A minibinder against a Bacteroidota sigma-70 factor

The binder covered a mostly helical surface of the DNA-directed RNA polymerase sigma-70 factor from Bacteroidota, where aromatic and aliphatic side chains lay among several arginines. All structures and effects on binding described here were computed, and none was measured.

Target sequence: MSTFEEILAGCLKQDNKSKEMIYKSFYGYLIAVILRYVRERADAEELVNDSFIKIFKNIHTFRHPQDPEQLQNAFRAWSSRISSRTAIDFLRSKKVYLNIDDISEDQHRATSESAIAQLNAQDILKLLNALPDTHRIIFNMYEIEGFSHDEIAKTLDIPVSSSRVYLTRAKNKLRELYSIPTN

Starting binder, 67 residues: MIDEISESLLEEGMRLLDEAKAASDDDDDGDDRRISLIMRAIDPIAAIEEFGDDELLEEFKKELRAL

A model of the two together, with the target as the first chain:
Amino acid sequence: MSTFEEILAGCLKQDNKSKEMIYKSFYGYLIAVILRYVRERADAEELVNDSFIKIFKNIHTFRHPQDPEQLQNAFRAWSSRISSRTAIDFLRSKKVYLNIDDISEDQHRATSESAIAQLNAQDILKLLNALPDTHRIIFNMYEIEGFSHDEIAKTLDIPVSSSRVYLTRAKNKLRELYSIPTN
Amino acid sequence: MIDEISESLLEEGMRLLDEAKAASDDDDDGDDRRISLIMRAIDPIAAIEEFGDDELLEEFKKELRAL
Repeated sequence: MSTFEEILAGCLKQDNKSKEMIYKSFYGYLIAVILRYVRERADAEELVNDSFIKIFKNIHTFRHPQDPEQLQNAFRAWSSRISSRTAIDFLRSKKVYLNIDDISEDQHRATSESAIAQLNAQDILKLLNALPDTHRIIFNMYEIEGFSHDEIAKTLDIPVSSSRVYLTRAKNKLRELYSIPTN
Repeated sequence: MIDEISESLLEEGMRLLDEAKAASDDDDDGDDRRISLIMRAIDPIAAIEEFGDDELLEEFKKELRAL
């Protein structure tokens, strides 16, 4: 059984078996990262493959942590940033998504009180998907990826004040959906 | 291998949920932090679901329901 460190070393040598193991092992993680930004699964599947191309091309830039027990976490963080960037670049090329922030009040999947009592990954993702697209993207960029409001405004070509308003609305909506009592 | 990677993902997800349990619930800032931590846990859960490891997924769901 190859250790994770040995598998990464194989990727540096461009060994196809090592690359296949990384692809299979991290596909689910990285597509989940991308799906926080890109709603259409077909687009996300293309983008995750683009991300792996970038990961393997740039694997030599990955810095191993001093604590070997943190190696997988460090790799997940590093590869997640590449995948997030890939998704954000895609969204930037599709500015039409960012100019439409009128979301009809078609009741947003009407996630009732009972849905919160039995959470799984798809239920949590449904809470994010209940947000309007721009609100969801800004929540991910600010709260999860750590972009500043200035960076978000620049990346998405919106006013800084809009970034603040959308984040506040996103947080309020998520708080309502998550905190509703299930009695 | 995949088992080791799945265990590492579960540990990261559990760590995020433990931090969410520790977040203050007396004000909006604590609620926002708890929600953010839970939303970040989506990545480990989704990866475990993609691998089809139902035992690890149920263990993670048990801890999530305790919140």

The binder's long second helix made most of the contacts, flanked by its N-terminus and first helix on one side and its third helix on the other. Each variant carried mutations in the binder and was compared with the parent, the best design up to that point.

E50K reversed the charge of a second-helix glutamate that lay against target G28 and formed a salt bridge with target R41. Predicted binding was essentially unchanged, and the parent stayed. The lysine only grazed G28, while binder E12 gained a salt bridge to target R76. The R41 pairing was apparently dispensable, or its loss was offset.

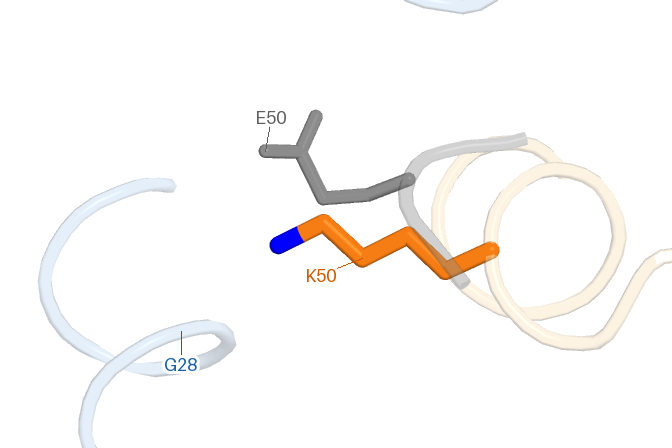
E50K near target G28, with the old binder overlaid on the new pose; the old side chain is gray, the new one orange and target residues blue. These views use one predicted model apiece and draw its polar contacts as dashes; the description keeps to bonds found in a majority of the models.

E12I/I35T altered a first-helix glutamate that brushed target N73 and R76, and a second-helix isoleucine that packed against target L174, R175 and Y178. The variant was less likely to bind, by the model, and was dropped. It had no reliable pose. Threonine may have been too small and polar for that largely hydrophobic patch, but the two effects could not be separated.

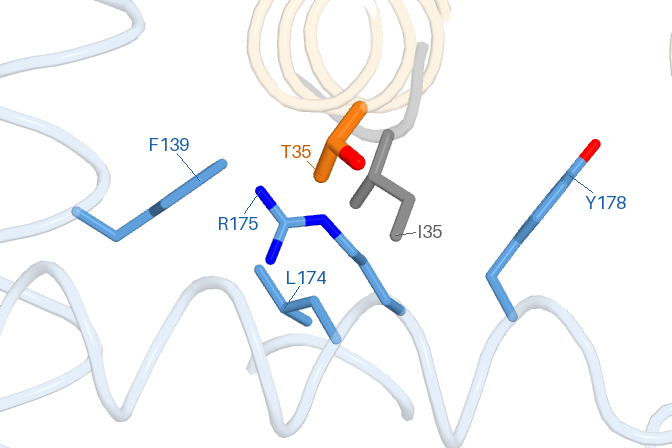
I35T with target F139, L174, R175 and Y178.

D25S replaced a loop aspartate that had no lasting contact with the target. It was predicted to boost binding and was carried forward. The serine made no steady contact either, although binder M1 now reached target F4 and I7, and binder M39 reached target L174. Any benefit was probably indirect, perhaps through a change in this acidic loop's shape or charge.

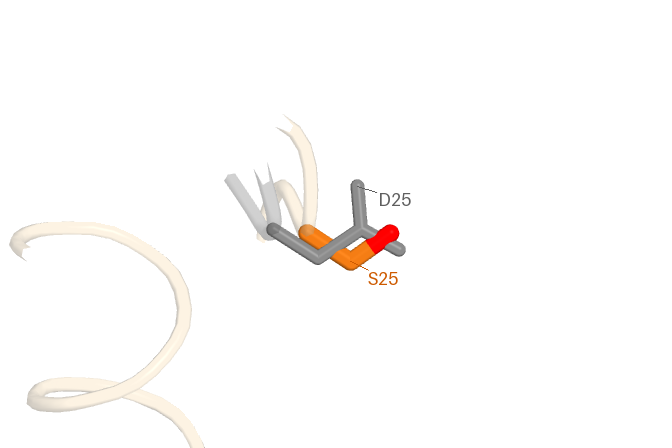
D25S, with no target residue close enough to draw.

E12T/D31Y changed the glutamate near target N73 and R76 together with a second-helix aspartate resting on target R175. Predicted affinity held about level, so neither mutation was kept. The threonine hydrogen-bonded to N73 and R76, and the tyrosine lay against R175. These contacts brought no net gain.

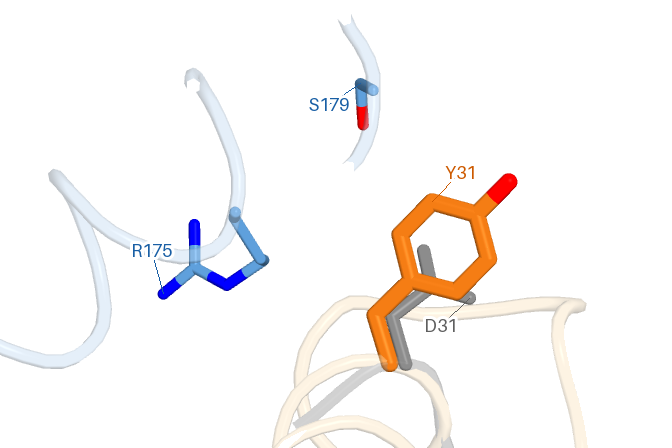
D31Y with target R175 and S179.

S36V removed a second-helix hydroxyl that hydrogen-bonded to target E143. It was expected neither to help nor to hurt, and the serine remained. Valine packed against target F139 and E143, plausibly trading the hydrogen bond for nonpolar contact of similar worth.

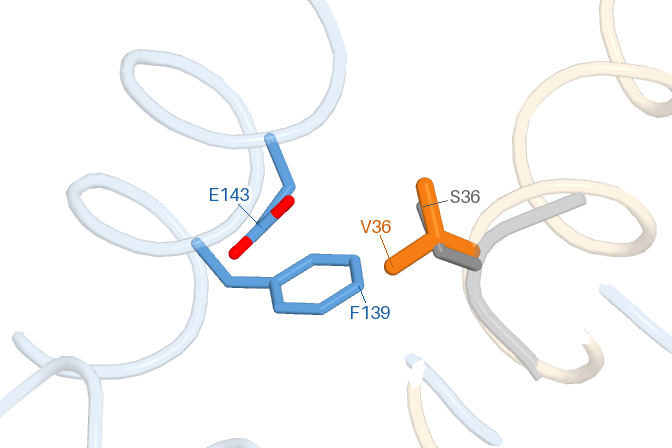
S36V with target F139 and E143.

R40W put tryptophan in place of a second-helix arginine that leaned on target I144. Predicted binding was far weaker, and the variant was discarded. No trustworthy pose emerged to explain this. The rigid ring may not have fitted where a flexible chain did, or the positive charge may have mattered near target E143.

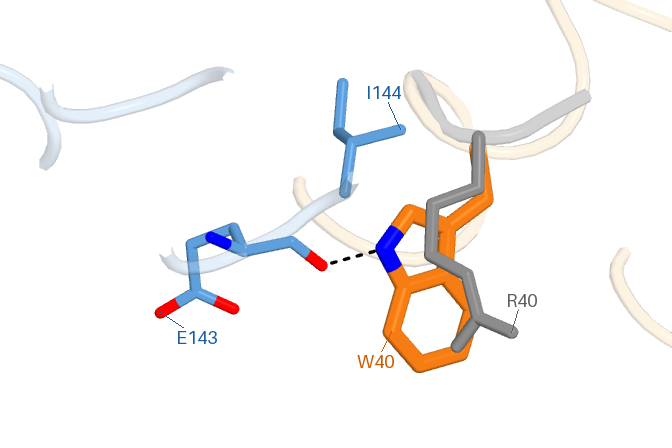
R40W with target E143 and I144.

A47G removed a second-helix methyl group that touched target Y29. Predicted affinity increased, making this the new parent. The glycine barely met target G28 and Y29, but binder E12 gained a hydrogen bond to Y29 and binder I42 reached target L125, while the salt bridge to target R41 disappeared. Glycine usually destabilizes a helix, yet here the extra room may have let the surfaces settle together.

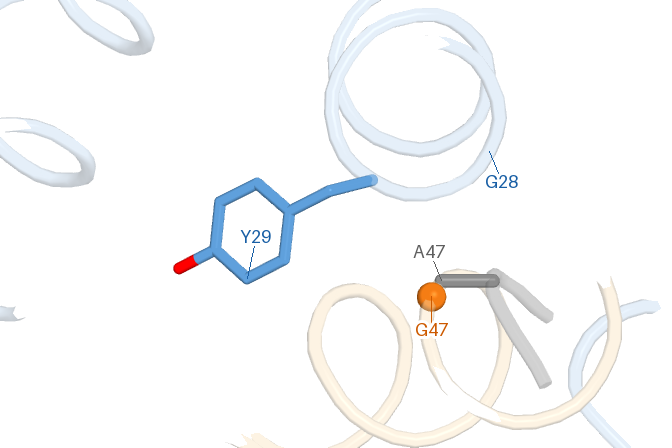
A47G with target G28 and Y29.

D31L/E50H replaced two acidic residues, which lay against target R175 and G28 respectively. The pair was expected to help, and both were adopted. Leucine touched target Y178 as well as R175. Histidine packed on target Y27 and G28 and hydrogen-bonded to the backbone of target K24. Either broader contact could have accounted for the gain.

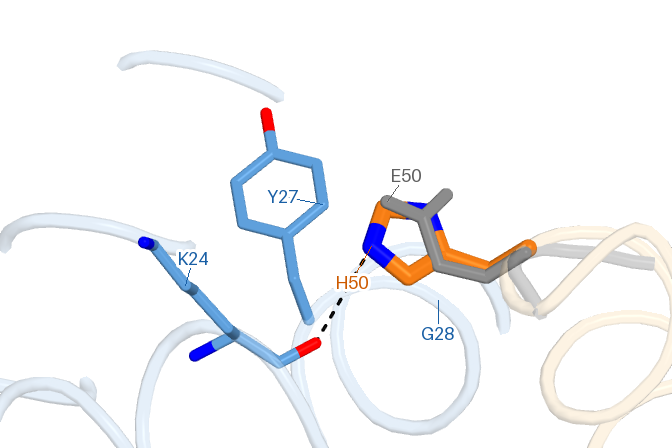
E50H with target K24, Y27 and G28.

D28P exchanged an aspartate early in the second helix that was salt-bridged to target R175. The variant was about as likely to bind as the parent, by the model, and was not retained. Proline hardly touched R175. Binder D32 may have supplied enough negative charge there, and proline is often tolerated near the start of a helix.

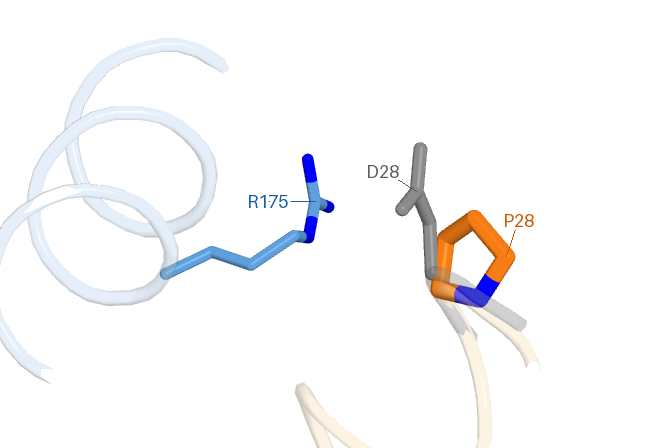
D28P with target R175.

F51L shrank a second-helix phenylalanine that packed against target S25. Predicted binding was stronger, and leucine passed into the parent. It kept the S25 contact, while binder E4 lost a hydrogen bond to target Q72. The contacts did not explain the improvement, though the smaller side chain may have fitted more easily.

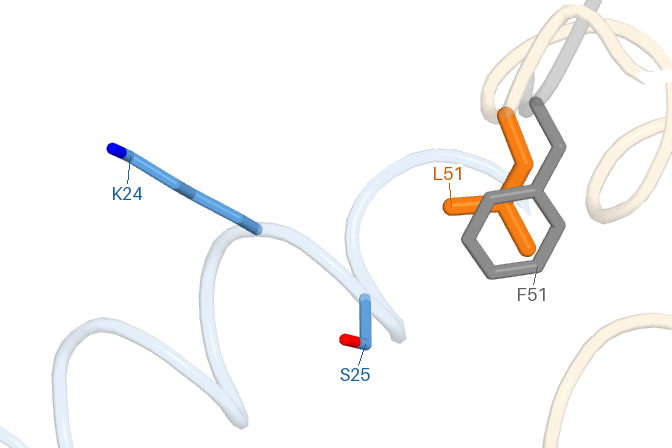
F51L with target K24 and S25.

I5V/L31D shortened a first-helix isoleucine that touched target F26, and restored aspartate where leucine lay on target R175 and Y178. Together they were predicted to boost binding and were kept. Valine rested on target S25, and aspartate on R175 alone. The N-terminus also rearranged: binder M1 formed a backbone hydrogen bond with target S2, and binder I2 took over its contacts with target F4 and I7. Either this new seating or the negative charge beside R175 might have helped.

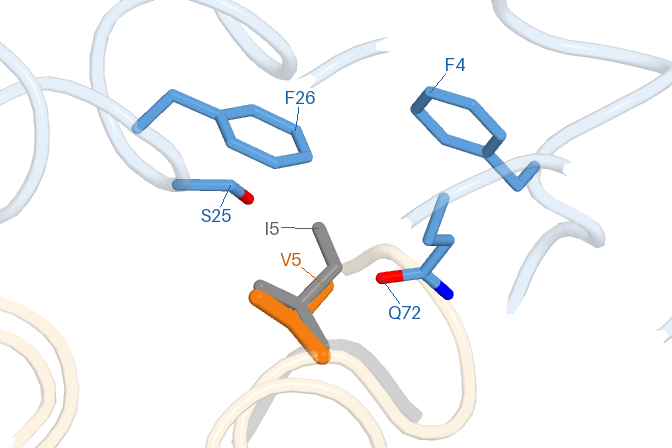
I5V with target F4, S25, F26 and Q72.

I2F/P44L enlarged the N-terminal isoleucine nestled among target F4, I7, M21 and I22, and replaced a second-helix proline that sat against target Y29. Predicted affinity decreased sharply, and the parent stood. Phenylalanine lay on target M21 and S25, leucine contacted target R76 instead of Y29, and the backbone hydrogen bonds to target S2 were lost. A displaced N-terminus or a reshaped helix could have been responsible.

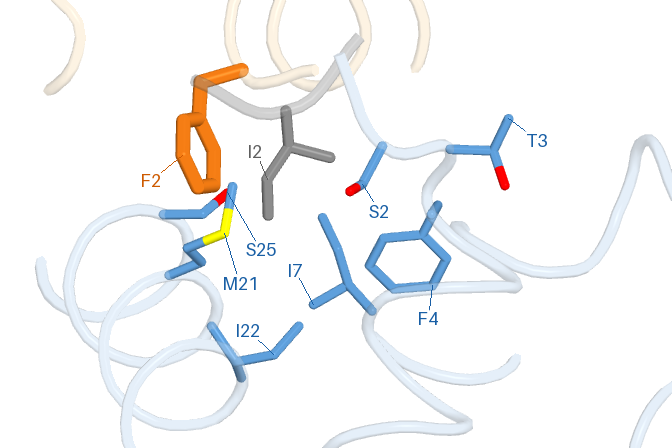
I2F with target S2, T3, F4, I7, M21, I22 and S25.

I38Q introduced an amide where a second-helix isoleucine packed between target I124 and Y178. It was predicted to diminish binding greatly and was rejected. Glutamine touched and hydrogen-bonded to Y178 but lost I124, and the binder's N-terminal contacts shifted too. A hydrogen bond was evidently a poor substitute for nonpolar packing across both residues.

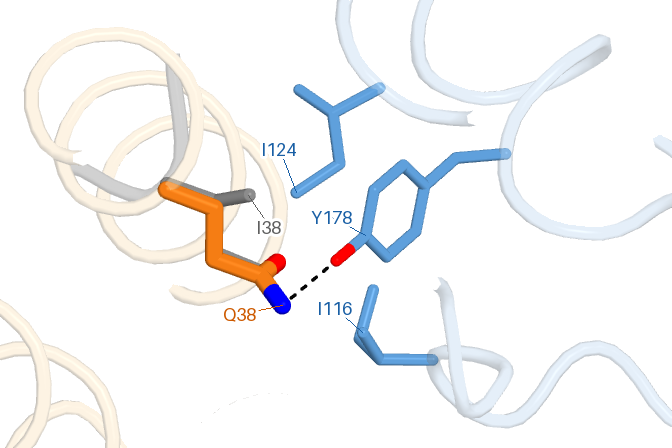
I38Q with target I116, I124 and Y178.

I2F was then made alone, again replacing the isoleucine among target F4, I7, M21 and I22. Predicted binding scarcely changed, and isoleucine stayed. The ring lay on target M21, K24 and S25. The backbone bonds to target S2 were lost again, but binder M1 covered F4, I7 and M21, perhaps compensating. This pointed to P44L, alone or in combination, as the cause of the double mutant's large predicted loss.

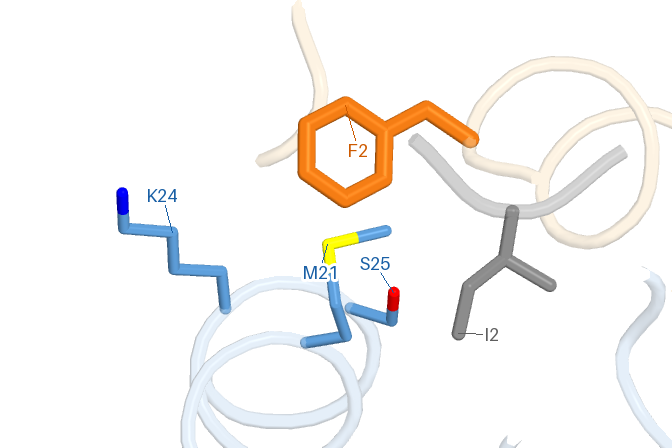
I2F with target M21, K24 and S25, with the old binder overlaid on the new pose.

D31L, this time by itself, replaced the aspartate beside target R175. It was expected to hurt and was not kept. Leucine again reached target Y178, but binder I2 lost its contacts with target F4, I7 and M21. Aspartate may have suited the nearby arginine better, although tyrosine had been tolerated alongside E12T. In hindsight, L31D probably contributed to the I5V/L31D gain, and E50H was the likelier source of the D31L/E50H gain, allowing for the different parents.

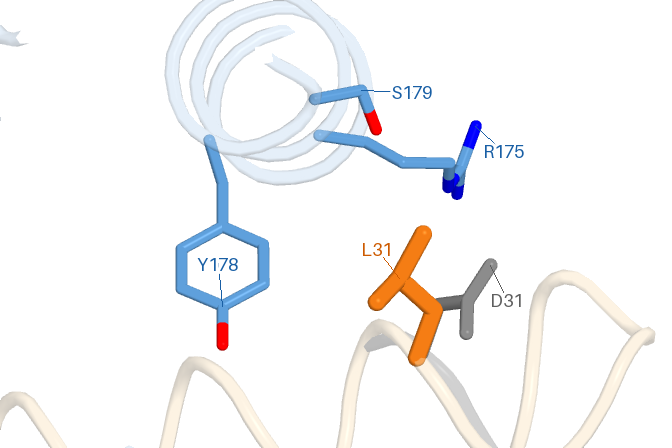
D31L with target R175, Y178 and S179.

The best design was therefore the I5V/L31D variant, which differed from the start by I5V/D25S/A47G/E50H/F51L. It was far more likely to bind than the starting design, by the model, and its interface was predicted with confidence.

Final binder: MIDEVSESLLEEGMRLLDEAKAASSDDDDGDDRRISLIMRAIDPIAGIEHLGDDELLEEFKKELRAL

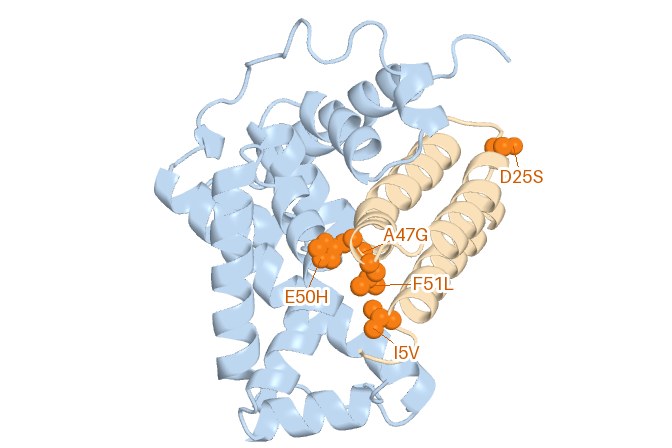
The final complex, with the target pale blue, the binder pale orange and side chains that differ from the start as orange spheres.

The predictions favored a hydrophobic face on the binder's second helix, with I35, I38, M39 and I42 covering target I124, L125, L127, L128, F139, L174 and Y178. Direct evidence was strongest for I38, and M39 and I42 were never varied. Acidic binder residues met the target's arginines: D28, D31 and D32 at R175, D43 at R36, and E12 at R76, though not every charge was needed. Along the target stretch from K24 to Y29, the preferred binder had glycine at 47, leucine at 51 and probably histidine at 50. Binder positions 2 and 36 tolerated the alternatives tried. The predictions argued against glutamine at binder position 38, tryptophan at 40 and leucine at 31, and less certainly against leucine at 44 and the E12I/I35T pair.